Client: My target is a winged helix DNA-binding protein from Actinomycetes. The site consists of several helices and nearby loops, mixing hydrophobic patches with basic side chains.

Target sequence: MADRPTIGVLLFIAYRAIENEAFAALAAAGHTDITRAQGKLLQRVAEDGSRITELAESAQVTKQTAGYLVDQLVRAGYLERAPDPTDARARLVRLTDKAERLRPVADRAVAEVEARWAAHLGERRMAQLQDILVRLREITDPYLGADDY

Starting minibinder, 64 residues: MEFTPEFIIELAKKAVENGDFFPLDFWHDEIKAGADDDVLDELEQLAKDSGSQLLQIYVNMLRQ

The two are predicted to dock like this:
């Protein structure tokens, strides 16, 4: 008799369902030149730009991997390199207008998934799920209460 | 970076060993492009041998 899935497995399945819908929506909107790895890296670029080392740490990838993905994203027009105005020896990568156009498409897809989950679970249980995850974030999110910038 | 069969299988073994499926999720598109049926069969056998429910779920996603 198989054991029931752990909470980690259940959370991974649910997270993947959201991600699958978001990337499917990007492709349906014509954004077919971006991979999931590239999209995940883009999500970590700060509004005023990021250094590659900061980006690697935030995305939980090596500096070499971040550099590789940044090169691909620059070539595709999603990122641009710029000097760091606070340190002339440093380089930043910044989102282009092309990258900024991805956000509303992805946000709408996520909202639609959440609406389907609410229809399946009921509004009360969906609200309880969200509240529970917010409370768990207090002990699971190392960035909670820290400057997101 | 090249996603050879050997590299894909190594990533899956590490995911099972470490309990960390972030790399498989992160590189999903590259793995899907590089995983032929032989690789998928080997990944499914690894899931069976290890008892990993997450790896089995991941293999199912790759086959879609």

Consultant: All the structures and binding verdicts here come from computation, with no measurements behind them. Binder helix 2 lies against target Arg16, Arg36, Ala37, Lys40 and Leu69, while helix 4 covers target Val9, Phe12 and Ile13. Each mutant edits the binder, starting from the best design so far, and is compared with that design.

Client: Take Gln53Arg with Met61Tyr, both in helix 4. Gln53 grazes target Pro5, and Met61 rests against target Arg16.

Consultant: Predicted binding is about the same, so neither edit is kept. Arg53 forms a salt bridge with target Asp3, and Tyr61 reaches target Phe12 as well as Arg16. These added contacts bring no evident net benefit.

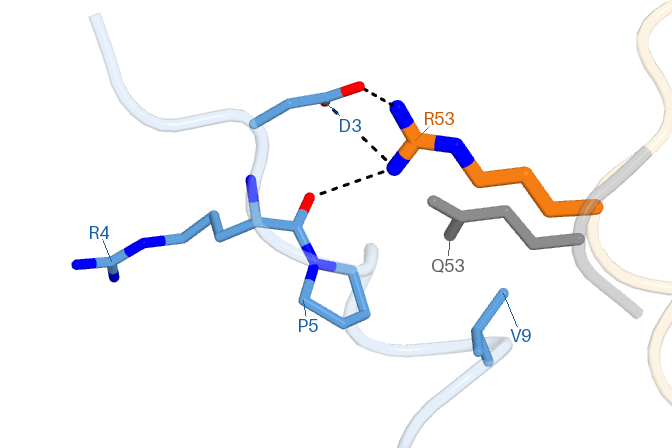
Gln53Arg near target Asp3 and Pro5, with the old side chain gray, the new one orange and target residues blue. Only one of the repeated predictions is pictured each time, with dashes for its possible hydrogen bonds; only those that persist from model to model count as bonds in the text.

Client: What about Met1Pro with His28Phe? Met1, in a loop, touches target Tyr68, and His28, in helix 2, meets target Arg16 and Arg36.

Consultant: The pair is computed to be neutral, and the starting design stays. Pro1 and Phe28 keep the same partners, so one flat ring may serve much like another against the arginines.

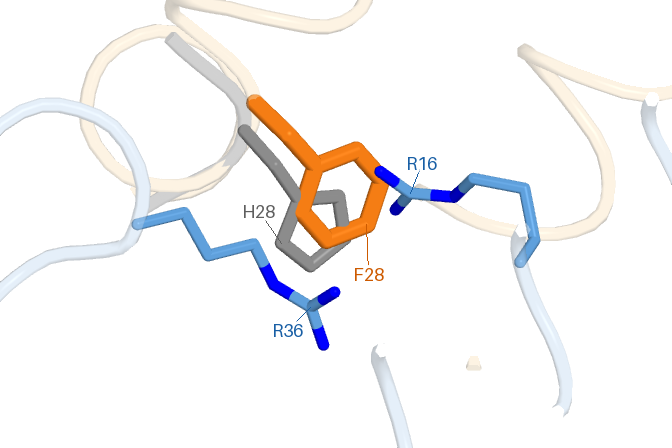
His28Phe beside target Arg16 and Arg36.

Client: In helix 2, Phe26 nestles among target Ala37, Lys40, Val61 and Leu69, and its backbone hydrogen-bonds to that of Ala37. How does Phe26Tyr fare?

Consultant: It is predicted to impair binding and is dropped. The mutant has no reliable placement on the target. Tyrosine adds only a hydroxyl, so I infer that this largely hydrophobic pocket lacks room or a polar partner for it.

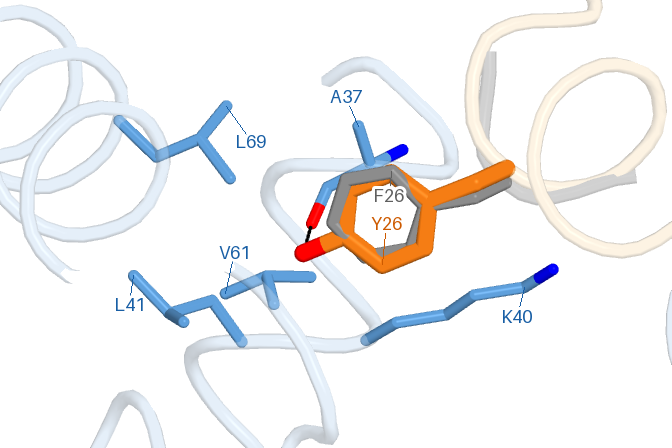
Phe26Tyr among target Ala37, Lys40, Val61 and Leu69.

Client: And Glu30Thr? Glu30, also in helix 2, only brushes target Thr35 and Ala37.

Consultant: That edit is expected to reduce affinity sharply, and no dependable bound arrangement emerges. Such light contacts don't explain the loss. Glutamate may support the helix or complement the site's positive charge.

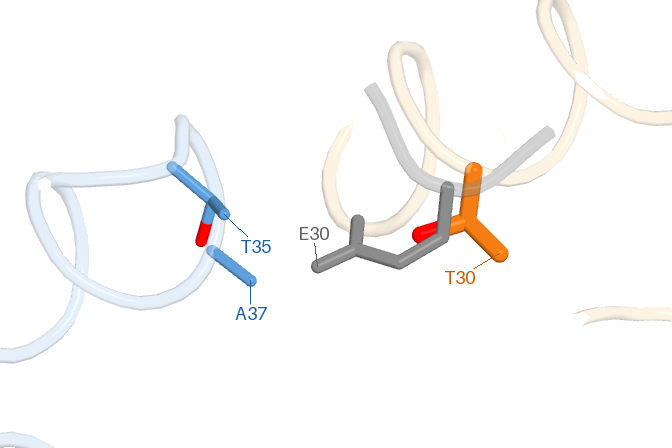
Glu30Thr next to target Thr35 and Ala37.

Client: Suppose that glutamate changes through Glu30Ile, together with Tyr58Asp. Tyr58, in helix 4, has no consistent target partner.

Consultant: This mutant is computed to be strongly unfavorable. Its position on the target is uncertain, and the effects can't be separated, although losing Glu30 is a plausible cause given the threonine result.

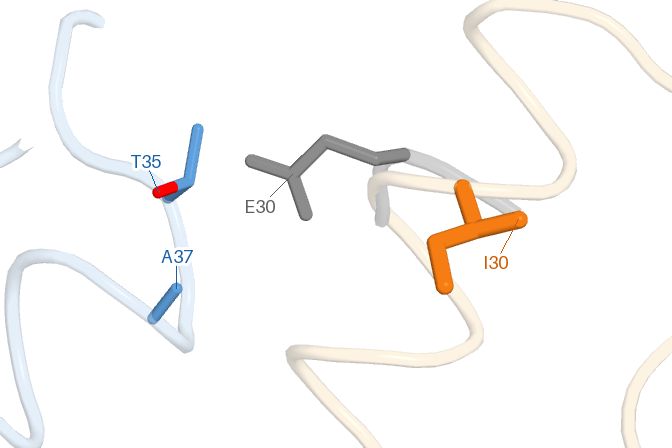
Glu30Ile near target Thr35 and Ala37, with the mutant overlaid on the earlier design's pose.

Client: Leu54 in helix 4 lies against target Val9 and Phe12. What does Leu54Met do?

Consultant: Expected affinity hardly moves, so leucine stays. Methionine touches the same residues, apparently an even hydrophobic exchange in this setting.

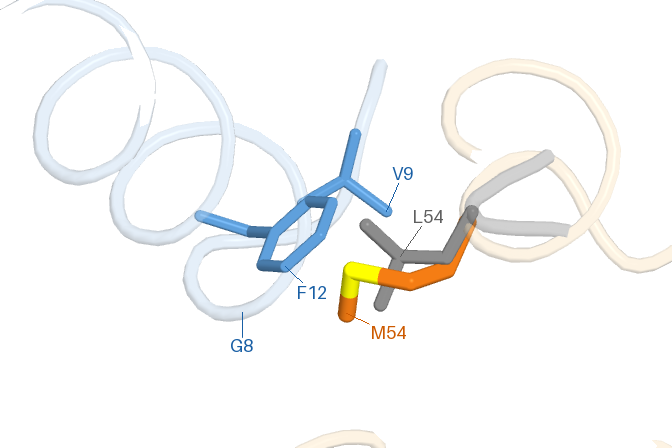
Leu54Met against target Gly8, Val9 and Phe12.

Client: What if Glu30Ser puts a small polar residue beside target Thr35 and Ala37?

Consultant: It is predicted to impair binding severely, with no trustworthy model of the complex. Serine lacks the beta branch of threonine and isoleucine, so branching alone can't account for the pattern. All three remove a negative charge and are generally less helix-friendly than glutamate. Glu30 stays.

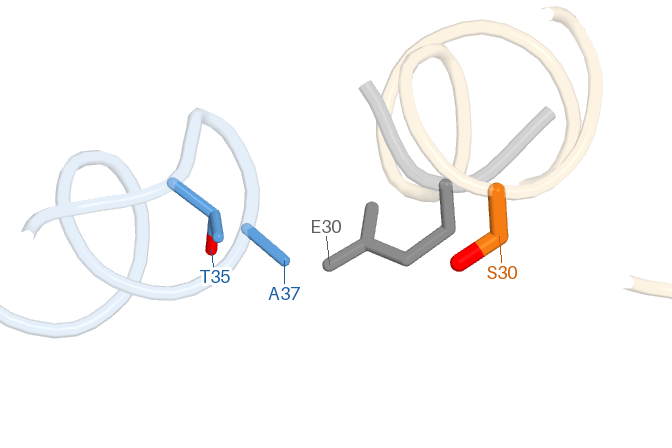
Glu30Ser alongside target Thr35 and Ala37.

Client: Consider Phe26Trp with Asp29Gln. Phe26 occupies the pocket by target Val61 and Leu69. Asp29 lies against target Arg36, forming a salt bridge and a hydrogen bond to its backbone.

Consultant: Together they are computed to be highly unfavorable, and the new contacts can't be assigned. Tryptophan might crowd the pocket, while glutamine gives up the charge that paired with arginine. Either could be responsible.

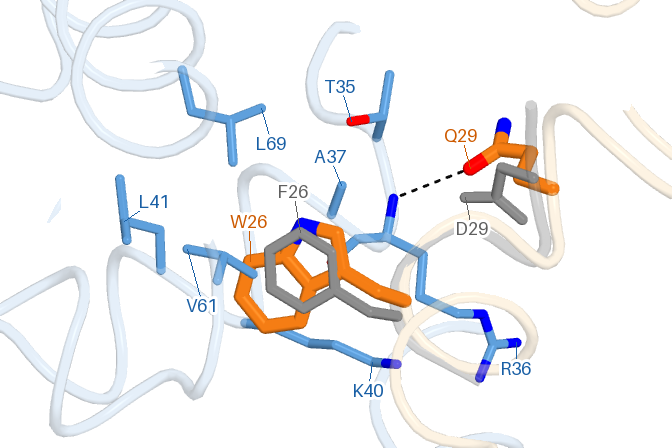
Phe26Trp and Asp29Gln amid target Arg36, Ala37, Lys40, Val61 and Leu69.

Client: How about Ile57Val with Tyr58Ile in helix 4? Ile57 touches target Ile13, while Tyr58 makes no lasting contact.

Consultant: This mutant is predicted to improve binding and becomes the best design so far. Val57 retains target Ile13, both new residues reach target Phe12, and binder Met61 gains Ile13, though binder Phe26 loses its backbone hydrogen bond. The helix may settle better onto the hydrophobic patch, but neither edit can be credited alone.

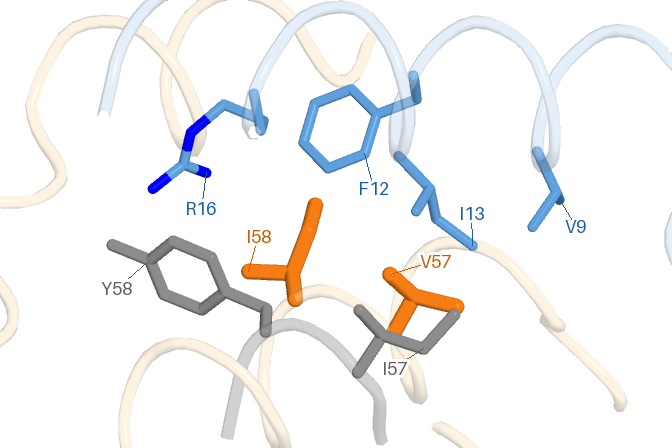
Ile57Val and Tyr58Ile facing target Phe12 and Ile13.

Client: From there, what of Met1Ala with Asp29Tyr? Met1 touches target Tyr68, and Asp29 contacts target Arg36 and hydrogen-bonds to its backbone.

Consultant: They are expected to reduce affinity greatly and are left behind. The binder can't be placed with confidence. A bulky ring replacing the short aspartate could disrupt the backbone bond, though Met1Ala may contribute.

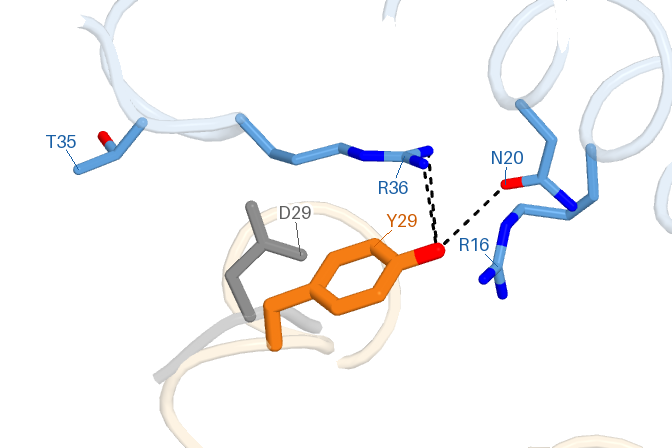
Asp29Tyr near target Arg16, Thr35 and Arg36.

Client: And Leu54Met on this design, where Leu54 touches only target Phe12?

Consultant: Here it is computed to be favorable, and it is carried forward. Met54 spans target Val9 and Phe12. The edits at binder positions 57 and 58 seem to have changed the fit, so that a longer, flexible chain recovers a contact leucine had lost. The same edit can matter differently once its neighbors change.

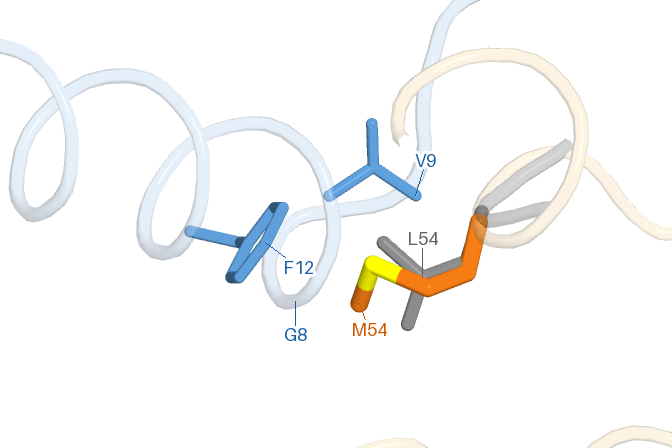
Leu54Met beside target Val9 and Phe12.

Client: What happens with Met1Thr and Asp29Ser? Met1 now skims target Thr65 and Tyr68, and Asp29 bonds to the backbone of target Arg36.

Consultant: The pair is predicted to impair binding markedly and is not kept. Thr1 has no stable contact, yet Ser29 preserves the backbone bond and touches target Thr35, and binder Phe22 gains target Val61. Those contacts don't readily explain the drop. Losing negative charge near Arg36 is one possibility.

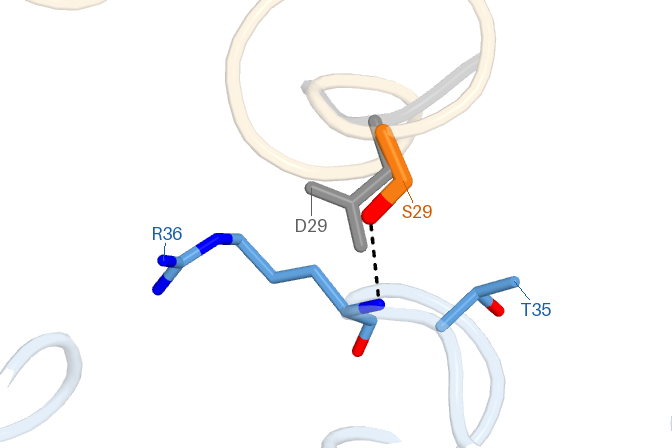
Asp29Ser by target Thr35 and Arg36.

Client: His28 currently leans on target Arg16 and hydrogen-bonds to it. What follows from His28Tyr?

Consultant: Little changes in predicted binding, so histidine remains. Tyr28 lies against target Arg16 and Arg36, but the hydrogen bond goes, as does the salt bridge from binder Asp25 to Arg16. Gains and losses may cancel.

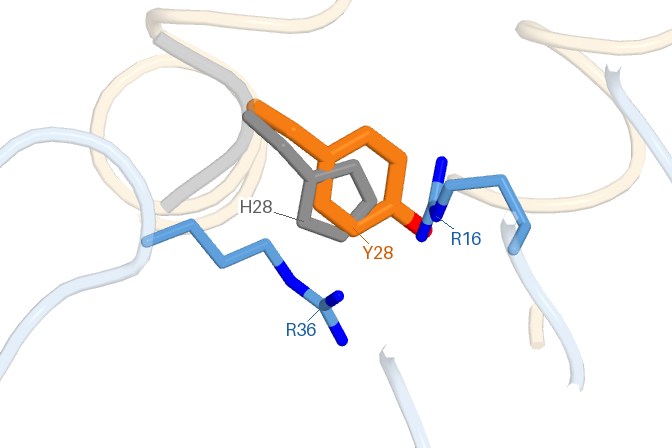
His28Tyr with target Arg16 and Arg36.

Client: Take Phe22Asn with Met54Phe. Phe22, in helix 2, covers target Ala59 and Gln60, and Met54 covers target Val9 and Phe12.

Consultant: The combination is computed to be roughly neutral and isn't adopted. Asn22 only grazes Gln60, while Phe54 adds target Gly8 to the existing partners. Extra packing in one place might offset less in another, or both edits might matter little.

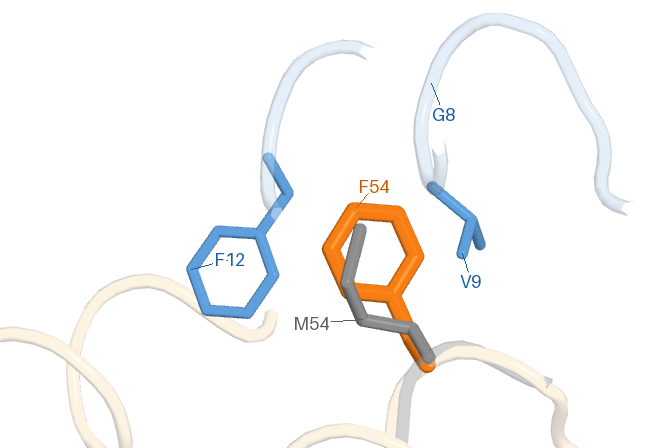
Met54Phe over target Gly8, Val9 and Phe12.

Client: What about Trp27Phe with Gln53Glu? Trp27, in helix 2, contacts target Ala37, Thr65 and Leu69. Gln53 now hydrogen-bonds to the backbone of target Thr6.

Consultant: This pair is expected to reduce affinity substantially. Phe27 no longer reaches Leu69, and Glu53 touches target Val9 but loses the backbone bond. New contacts from binder Asp29 and Glu30 to target Thr35 don't compensate. The smaller ring, the loss of glutamine's hydrogen-bond donor, or both could explain it.

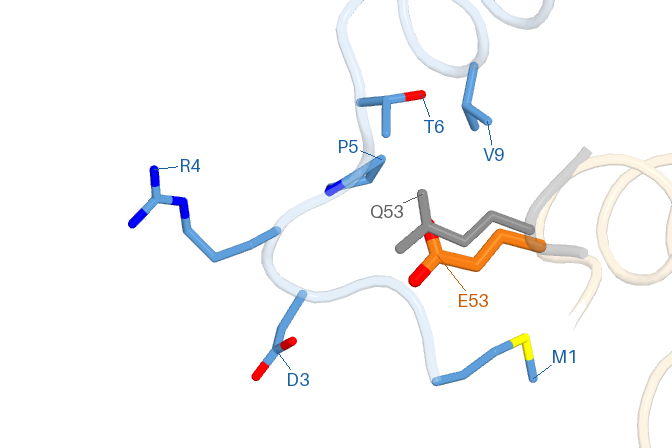
Gln53Glu near target Arg4, Thr6 and Val9.

Client: And Met54Val with Met61Gln? Met54 meets target Val9 and Phe12, while Met61 lies across target Phe12, Ile13 and Arg16.

Consultant: They are computed to be very unfavorable, so both methionines stay. Val54 keeps its partners, whereas Gln61 hydrogen-bonds to Arg16 but leaves Phe12 and Ile13. Binder Phe26 regains its backbone bond, while binder His28, Gln53 and Val57 lose contacts. Thinner hydrophobic coverage is a likely cause, though neither edit is isolated.

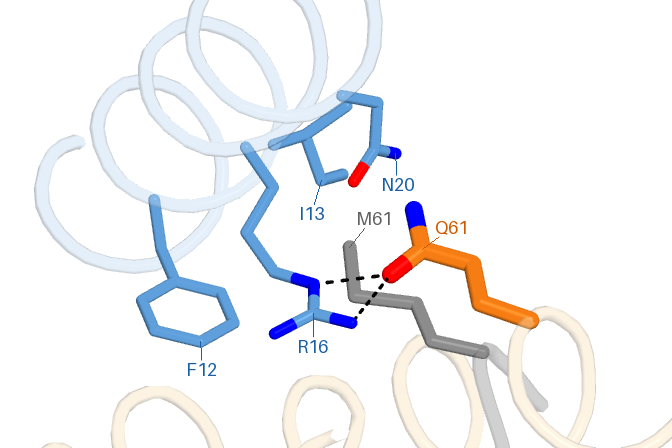
Met61Gln facing target Phe12, Ile13 and Arg16.

Client: How do Phe22Tyr and His28Trp fare? Phe22 rests on target Ala59 and Gln60, and His28 touches and hydrogen-bonds to target Arg16.

Consultant: They are expected to enhance affinity, and both join the best design so far. Tyr22 keeps its packing and adds a hydrogen bond to the Ala59 backbone, while Trp28 spans target Arg16 and Arg36. Binder Asp25 gains a hydrogen bond to target Tyr15, though binder Val57 loses target Phe12. The added hydroxyl and a broad ring against the arginines could each help, but their shares are unknown.

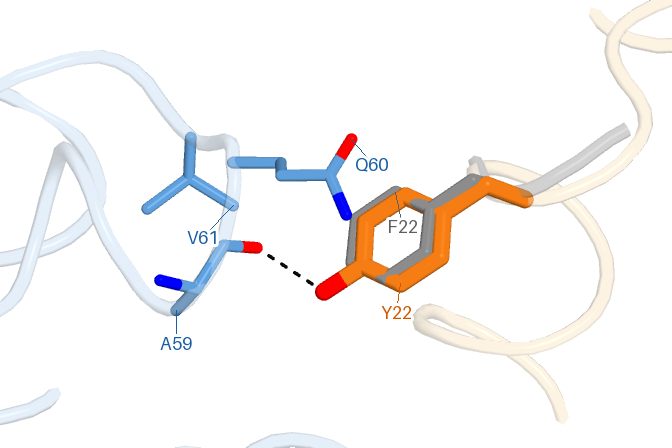
Phe22Tyr beside target Ala59, Gln60 and Val61.

Client: Asp25, in helix 2, touches target Phe12, bonds to target Tyr15 and forms salt bridges with target Arg16 and Lys40, but sits near the like-charged target Glu19. What does Asp25Lys do?

Consultant: Reversing the charge is predicted to impair binding heavily. Lys25 retains only Phe12, which binder Val57 also regains. Pairing with the basic residues apparently matters much more than relieving repulsion from Glu19.

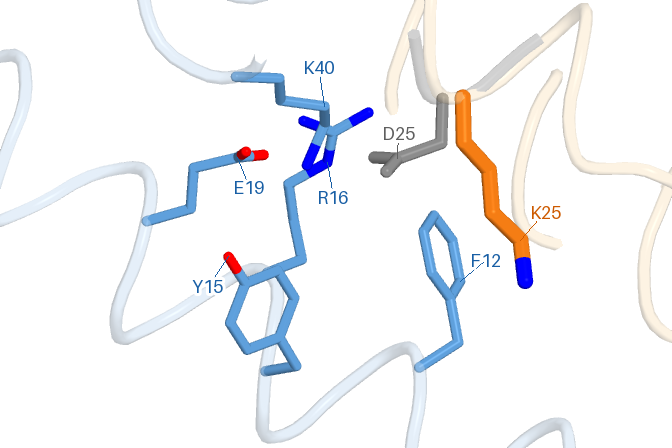
Asp25Lys among target Tyr15, Arg16, Glu19 and Lys40.

Client: Consider Asp29Pro with Val57Met. Asp29 touches target Thr35 and holds target Arg36 by a salt bridge and a backbone hydrogen bond. Val57 contacts target Ile13.

Consultant: The mutant is computed to be strongly unfavorable and is set aside. Pro29 still touches Arg36 but loses both polar interactions, while Met57 adds target Val9. Binder Asp25 shifts from target Tyr15 toward Arg36. Proline removes the charge and may distort helix 2, though a cost from Met57 can't be excluded.

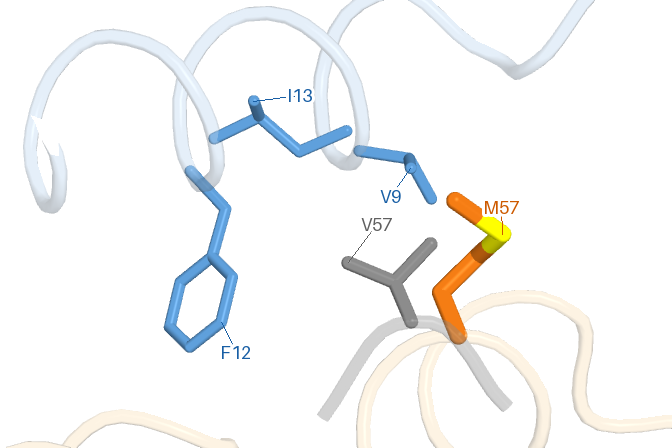
Val57Met against target Val9, Phe12 and Ile13.

Client: Which design comes out best overall?

Consultant: The one carrying Phe22Tyr, His28Trp, Leu54Met, Ile57Val and Tyr58Ile. It is predicted to bind far better than the start, with a confidently modelled interface.

Its sequence: MEFTPEFIIELAKKAVENGDFYPLDFWWDEIKAGADDDVLDELEQLAKDSGSQMLQVIVNMLRQ

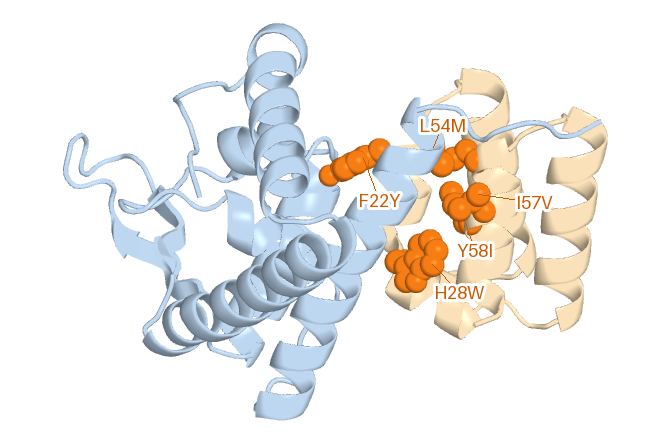
The whole final complex, with the target pale blue, the binder pale orange and side chains that differ from the start as orange spheres.

Client: So what does this target want from a binder?

Consultant: On helix 2, the predictions favor acids and aromatics. Binder Asp25 pairs with target Arg16 and Lys40, and binder Asp29 with target Arg36. Binder Glu30 matters despite its sparse contacts. Binder Phe26 and Trp27 cover the patch around target Ala37 and Leu69, binder Tyr22 bonds to a target loop, and binder Trp28 lies against the arginines.

On helix 4, they favor hydrophobic Met54, Val57, Ile58 and Met61 over target Val9, Phe12 and Ile13, with binder Gln53 bonding to the backbone of target Arg4 and Thr6.

They argue against a positive charge at binder position 25, a hydroxyl on Phe26 and replacing Glu30. On the weaker evidence of paired edits, they also disfavor replacing Asp29, shrinking Trp27 or putting glutamine in place of Met61.